Designing an antibody Fv against the molybdopterin synthase sulfur carrier subunit

The target is a bacterial molybdopterin synthase sulfur carrier subunit.

Target sequence: MKIELLLFASLKEKVGKSQVVVETNEHCTVQSLLDALFIQHPATNPFAKSIVVSVNREFADRGQVIQANDEVAIFPPVSGG

Starting Fv, numbered sequentially along each chain: VH: EVKLLESGPGLVAPSESLSITCTISGFSLTSDSVSWIRQPPGKGLEWLGVIKASGSTDFNSLFKSRLSITRDNSKSQVFLEMDSLQTDDTAMYYCAKQWIPGIMEYWGQGTSVTVSS VL: EIVMTQSPKFMSTSIGDRVNITCKATQNSRIYVTWYQQKPGQSPQALIFLNLIRHTGVPARFTGSGSGTDFTLTINNVKSEDLADYFCLQYHGSLRTFGSGTKLEIK

Folding the sequences together gives this model.
Amino acid sequence: MKIELLLFASLKEKVGKSQVVVETNEHCTVQSLLDALFIQHPATNPFAKSIVVSVNREFADRGQVIQANDEVAIFPPVSGG
Amino acid sequence: EVKLLESGPGLVAPSESLSITCTISGFSLTSDSVSWIRQPPGKGLEWLGVIKASGSTDFNSLFKSRLSITRDNSKSQVFLEMDSLQTDDTAMYYCAKQWIPGIMEYWGQGTSVTVSS
Amino acid sequence: EIVMTQSPKFMSTSIGDRVNITCKATQNSRIYVTWYQQKPGQSPQALIFLNLIRHTGVPARFTGSGSGTDFTLTINNVKSEDLADYFCLQYHGSLRTFGSGTKLEIK
């Protein structure tokens, strides 16, 4: 299935786009979606451990299951200020 | 263009109920959340509650027993109801489009509510 | 109960100065902070979210920092248009608590 990811701040700047499409399996968690993102868009790899994810406008844990019509947004790490 | 506009009674007697309508345009109530916030005169902001895109609600525990938040998606309206008003409920009341928790990116201009006998 | 201690309550500063406004929470870990600016007679506007990310259109002289329980909004090179009240908002799960606010005045 195809998931559209919204990118913000330094993630958007690193990738050069405000959103990307990630292809993934039908049974997808936030973590497996991020793993697919890092493979398909390697510029995002430096953020991998600390990336913040929202699903349908709510912050999500990495174990949360993604549905095909979910809106997913990703943000750079909150620490390191 | 995203807009929110609050409409309320202005003046409410003590112990009575408050009803405020937030009319929105430029977004769908089924895609975005609407939060309610108030600001007593000369004081800081108090978050009251939210109605999420799903229709579910969360409330500040200090107000939960007195609050109701509902909506009419076809009219693009969100409703705040508050019971048993006292003089310390006097405030400017705002609705705001909430993108994700804690990020109210668009606010209405607010409606002033005075509670006095 | 989560308490946000915001300081200072009031600050008078000069154009060109550097200003620090702090919020301290009683609960640590996984706390996110948004900073709001409220100019006189206006509704609040988001400045910084997720502790350090500038909202669209916010000048680079506004920076956010901190993690855990201690968070700072820094205004470098203060300008006359920065006359406002500033609020932090903490969120953790479904809980949302505003700080008490800081009034910034320009001498």

The complexes are computer models, and every binding outcome drawn from them is a prediction, not a measurement.

What does heavy I100L do to the starting design? The isoleucine lies in CDR-H3, and its contacts are unknown because the starting Fv cannot be placed on the target with confidence. The substitution is expected to enhance affinity greatly, and this design becomes the current lead. Heavy L100 rests against target R57, F59 and F75. Leucine and isoleucine are equally large and similarly hydrophobic, so shape is the likely explanation: branching one carbon farther from the backbone may let leucine fit among the aromatic rings and the arginine's aliphatic stem.

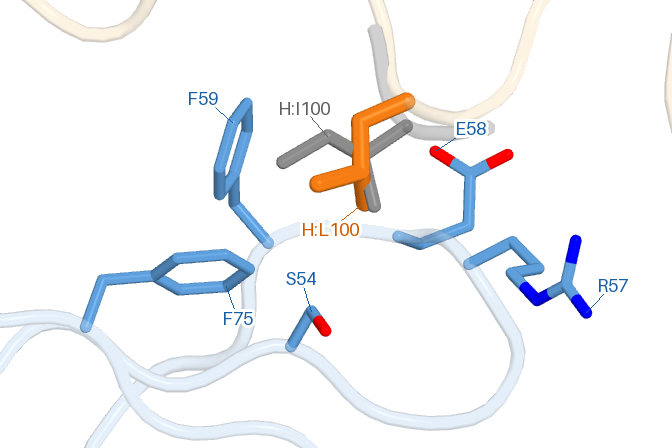
Heavy I100L near target S54, R57, E58, F59 and F75, with the old side chain in gray, the new one in orange and the target's residues in blue. In every panel, a dashed line is a polar contact in that particular model; the text follows the consensus of the predictions, so the two can differ.

What happens if light Y32F takes the hydroxyl off a CDR-L1 tyrosine that lies against target F59 and V78? Affinity is expected to stay about the same, and the current lead is kept. The phenylalanine touches the same residues, which suggests that the ring makes the contact. A hydrogen bond from light N51 to the backbone of target V78 disappears, at no evident net cost.

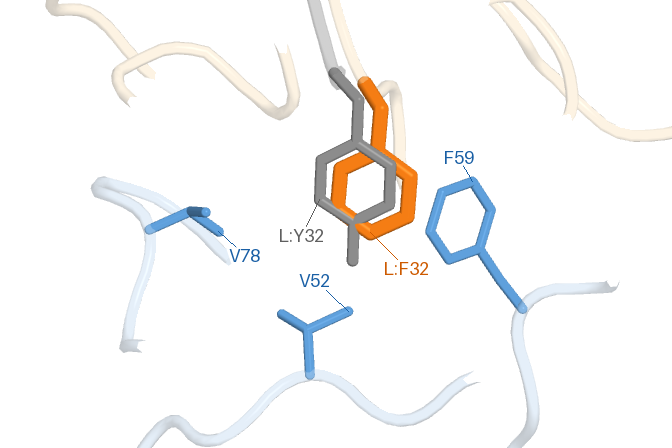
Light Y32F with target V52, F59 and V78.

How does the combination of heavy S31R/I103V and light L52T fare? Heavy S31 in CDR-H1 only grazes target R57, heavy I103 in CDR-H3 has no stable contact with the target, and light L52 in CDR-L2 leans on target V78. Together they are expected to enhance affinity, and all three enter the current lead. Heavy R31 still only grazes R57 in this model, heavy V103 makes no lasting contact, and light T52 lets go of V78. These contacts do not explain the gain, and no single substitution can be credited.

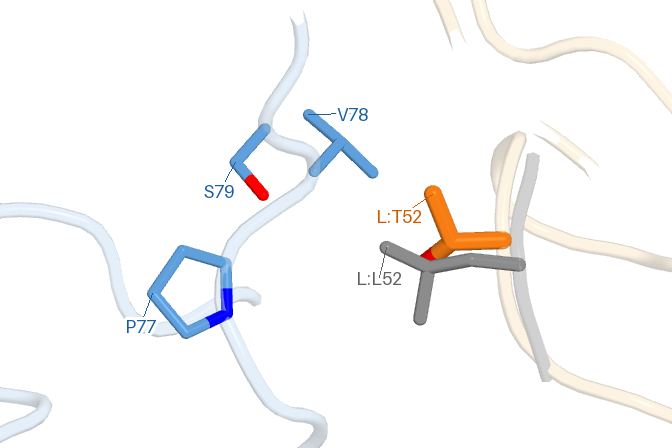
Light L52T with target P77, V78 and S79.

What about light F49M, at a framework position where phenylalanine meets target F75? This one is expected to reduce affinity, so light F49 stays. The methionine holds no steady contact, and neighboring light L50 loses its contact with target V78. A flat, rigid ring probably both covers F75 and braces its neighbor in a way that a flexible chain cannot.

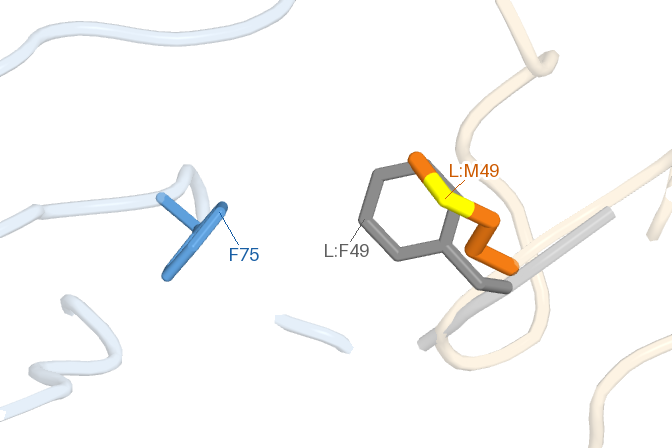
Light F49M with target F75.

The next round asks about light Y91D: what follows when a CDR-L3 tyrosine resting on target F59 becomes a small acid? Little change in affinity is expected, and the current lead stands. The aspartate only brushes F59. Since heavy L100 and light Y32 also cover that ring, the tyrosine's share may be dispensable.

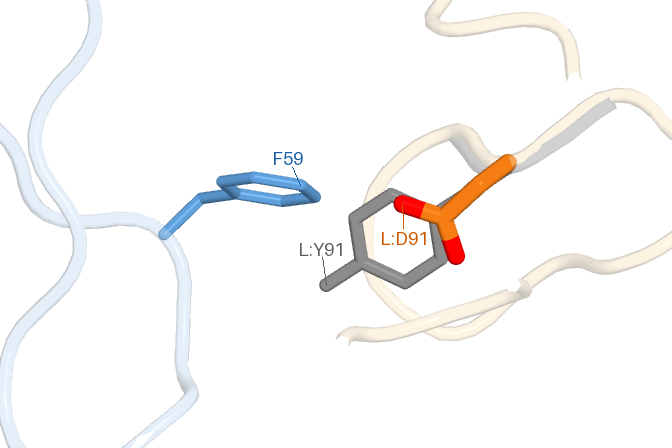
Light Y91D with target F59.

And if the charge goes into CDR-L2, with light L50R? The leucine there sits against target F59, F75 and V78. The arginine is expected to reduce affinity sharply and is not kept. The Fv no longer settles into a reliable position, so there are no new contacts to read. Most likely a long, charged side chain fits poorly among these hydrophobic residues, where it would give up water without finding an acidic partner.

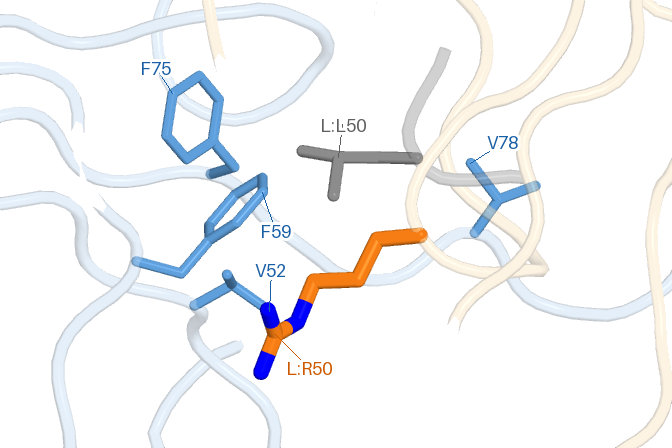
Light L50R with target V52, F59, F75 and V78.

What comes of light H55L/G93S, in CDR-L2 and CDR-L3 respectively, where neither original residue keeps in contact with the target? The pair is expected to enhance affinity, and both substitutions join the current lead. Neither new residue makes a stable contact either, so the interface offers no direct explanation. An effect on loop conformation is conceivable, since serine allows the backbone less freedom than glycine, but the two are not tested separately.

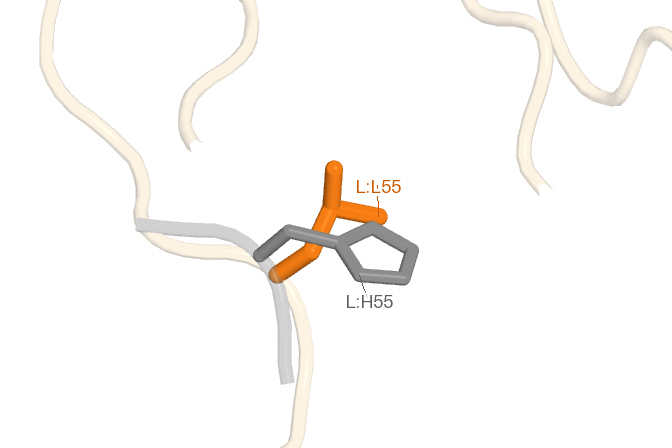
Light H55L, with no target residue close enough to be drawn.

What does heavy S56K bring to CDR-H2, where the serine likewise has no lasting contact with the target? Expected affinity hardly moves, and the serine is retained. The lysine finds no steady partner, so its charge presumably stays in the solvent.

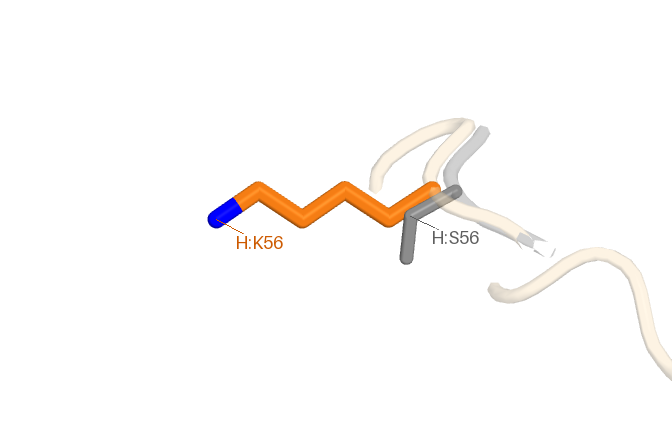
Heavy S56K, with no target residue close enough to be drawn.

How does the design respond to heavy W99I? This CDR-H3 tryptophan lies against target F8, R57 and F75. A large reduction in affinity is expected, and the current lead keeps its tryptophan. Isoleucine loses both phenylalanines and only skims R57. Hydrophobicity alone seems insufficient here: the broad indole can span the aromatic residues and offer a face to the arginine, while a short aliphatic group cannot.

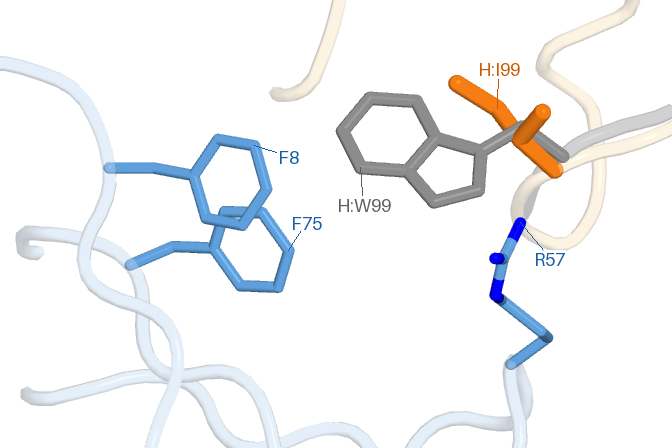
Heavy W99I with target F8, R57 and F75.

What is the effect of light R30Q/F49L/L50W? Light R30 in CDR-L1 has a glancing contact with target D61, light F49 rests on F75, and light L50 now touches target V52 as well as F59, F75 and V78. The trio is expected to reduce affinity severely and is set aside. No dependable binding position emerges. Tryptophan may be too bulky for the leucine's space, and losing the ring at light 49 has already proved costly, but this round cannot apportion the blame.

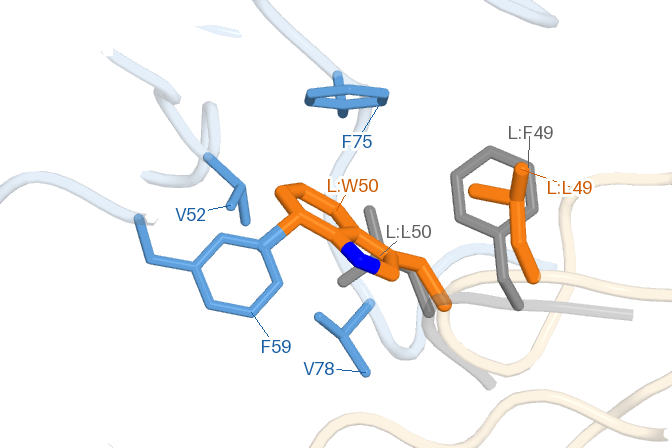
Light L50W and F49L with target V52, F59, F75 and V78.

Suppose heavy L100V is paired with light Y32T: what then? The leucine contacts target R57, F59 and F75, and the tyrosine contacts target F59 and V78. These substitutions are expected to reduce affinity by a wide margin, and neither is carried forward. Heavy V100 keeps R57 and F59 but no longer reaches F75. Light T32 loses F59 and scarcely meets V78, while light S67 comes away from target S79. Both new side chains are smaller and probably leave the hydrophobic surface poorly covered, though their separate costs are unknown.

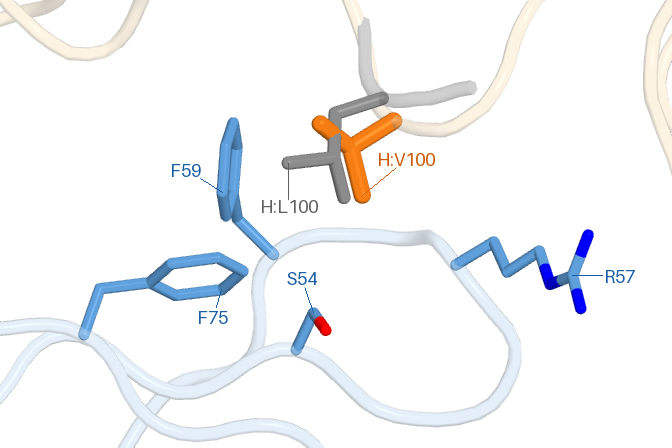
Heavy L100V with target S54, R57, F59 and F75.

Where do heavy S33T/L100K and light L50F take the design? Heavy S33 in CDR-H1 has no stable contact, whereas heavy L100 touches target R57, F59 and F75, and light L50 touches target V52, F59, F75 and V78. Affinity is expected to fall steeply, so the current lead remains. The model cannot place this Fv with confidence. Lysine would bring a positive charge next to target R57 and the aromatic rings, and phenylalanine might crowd the site at light 50. Either could be responsible, and a contribution from the threonine cannot be excluded.

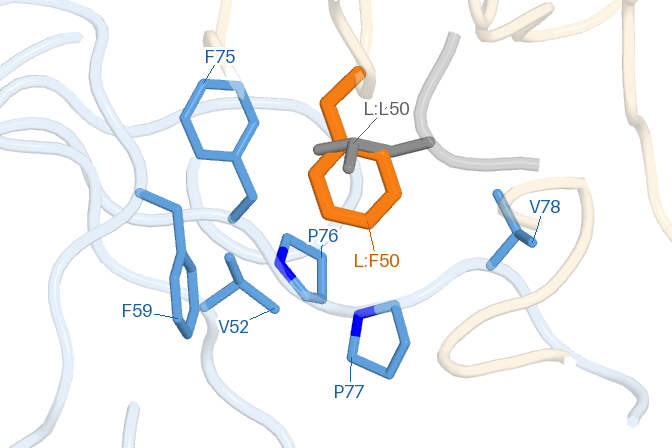
Light L50F with target V52, F59, F75, P76, P77 and V78.

What follows from heavy D32N with light I31V/N51T? Heavy D32 in CDR-H1 forms a salt bridge with target R57, light I31 in CDR-L1 has no steady contact, and light N51 in CDR-L2 just reaches target V78. The set is expected to leave affinity much as it is, and is not adopted.

The Fv does shift on the target, however. Heavy N32 hydrogen bonds to R57, light V31 grazes target V52, and light T51 loses touch. Heavy K52 gains a salt bridge with target E58, and heavy K97 moves away from the like charge of R57. Light Y32 and L50 release V78, while light T52 settles against it and hydrogen bonds to its backbone. These gains and losses plausibly cancel.

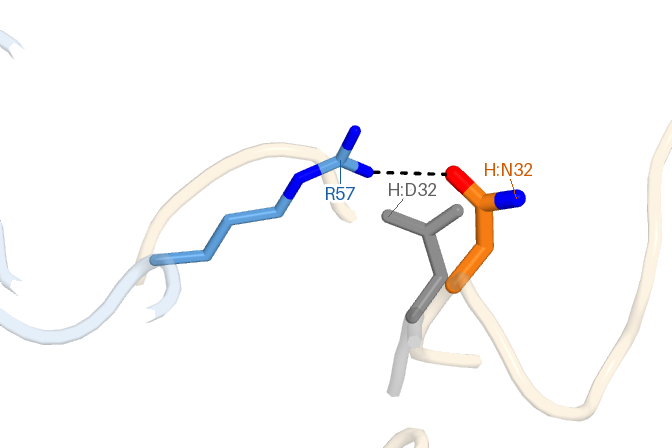
Heavy D32N with target R57.

How about heavy R31H with light N28Q/Y91M? In the current lead, heavy R31 lies against target R57, despite their like charges, and forms a salt bridge with target E71. Light N28 in CDR-L1 has no lasting contact, and light Y91 rests on target F59. This round is expected to reduce affinity, and its substitutions are dropped. Heavy H31 loses the salt bridge and only brushes R57, while light Q28 and M91 hold no steady contact. Because light 91 tolerated aspartate, the lost salt bridge is the likelier cause, although it is not isolated.

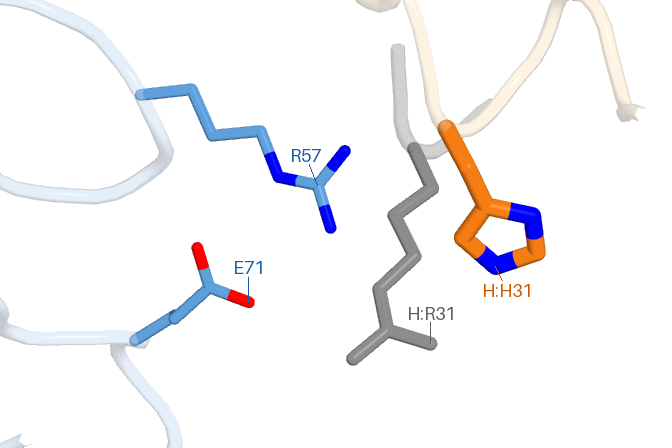
Heavy R31H with target R57 and E71.

What does reversing a charge with light R30E do, given the arginine's faint contact with target D61? No appreciable change in affinity is expected, and the arginine stays. The glutamate has no stable contact with the target, suggesting that this position is too peripheral for its charge to matter much.

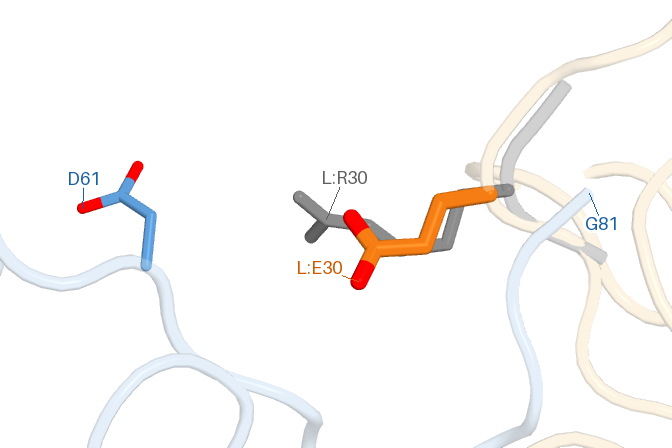
Light R30E with target D61 and G81.

And what does light I31V do alone, at a position with no steady target contact? Affinity is expected to be essentially unchanged, and the current lead is retained. The valine makes no lasting contact either. Heavy D32 now also presses against target R57, with no evident benefit.

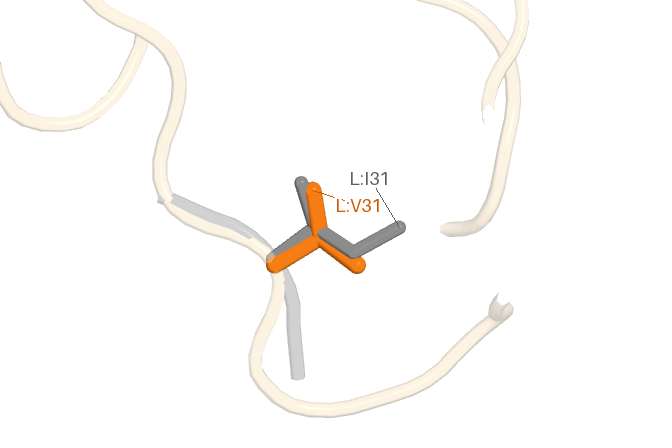
Light I31V, with no target residue close enough to be drawn.

The best design overall therefore carries heavy S31R/I100L/I103V and light L52T/H55L/G93S. It is expected to have far higher affinity than the starting Fv, and its interface is modeled with confidence.

Final sequence: VH: EVKLLESGPGLVAPSESLSITCTISGFSLTRDSVSWIRQPPGKGLEWLGVIKASGSTDFNSLFKSRLSITRDNSKSQVFLEMDSLQTDDTAMYYCAKQWLPGVMEYWGQGTSVTVSS VL: EIVMTQSPKFMSTSIGDRVNITCKATQNSRIYVTWYQQKPGQSPQALIFLNTIRLTGVPARFTGSGSGTDFTLTINNVKSEDLADYFCLQYHSSLRTFGSGTKLEIK

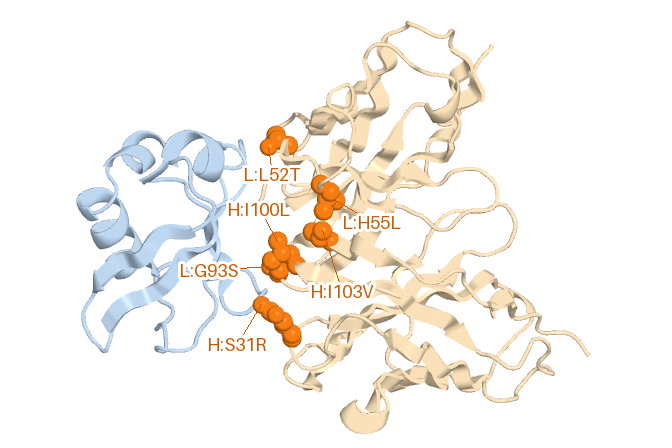
The whole final complex, with the target in pale blue, the binder in pale orange and the side chains that differ from the start as orange spheres.

So what does this target want from a binder? The predictions favor closely fitted hydrophobic cover over target F8, V52, F59, F75 and V78. That means a broad tryptophan at heavy 99, leucine at heavy 100 and light 50, phenylalanine at light 49, and tyrosine or phenylalanine at light 32. Heavy P101 against target E58 and F59, and light I53 against target A9, F75 and P76, extend this surface, though neither is varied.

At the polar edge, the predictions lean toward an arginine at heavy 31 that can reach target E71, and an acid or hydrogen-bonding partner for target R57 at heavy 32, although neither is tested alone. Heavy 56 and light 30, 31 and 91 tolerate the single substitutions tried. What the predictions disfavor is charge in the hydrophobic center, smaller side chains at heavy 99 or 100, loss of the ring at light 49 and, less certainly, extra bulk at light 50.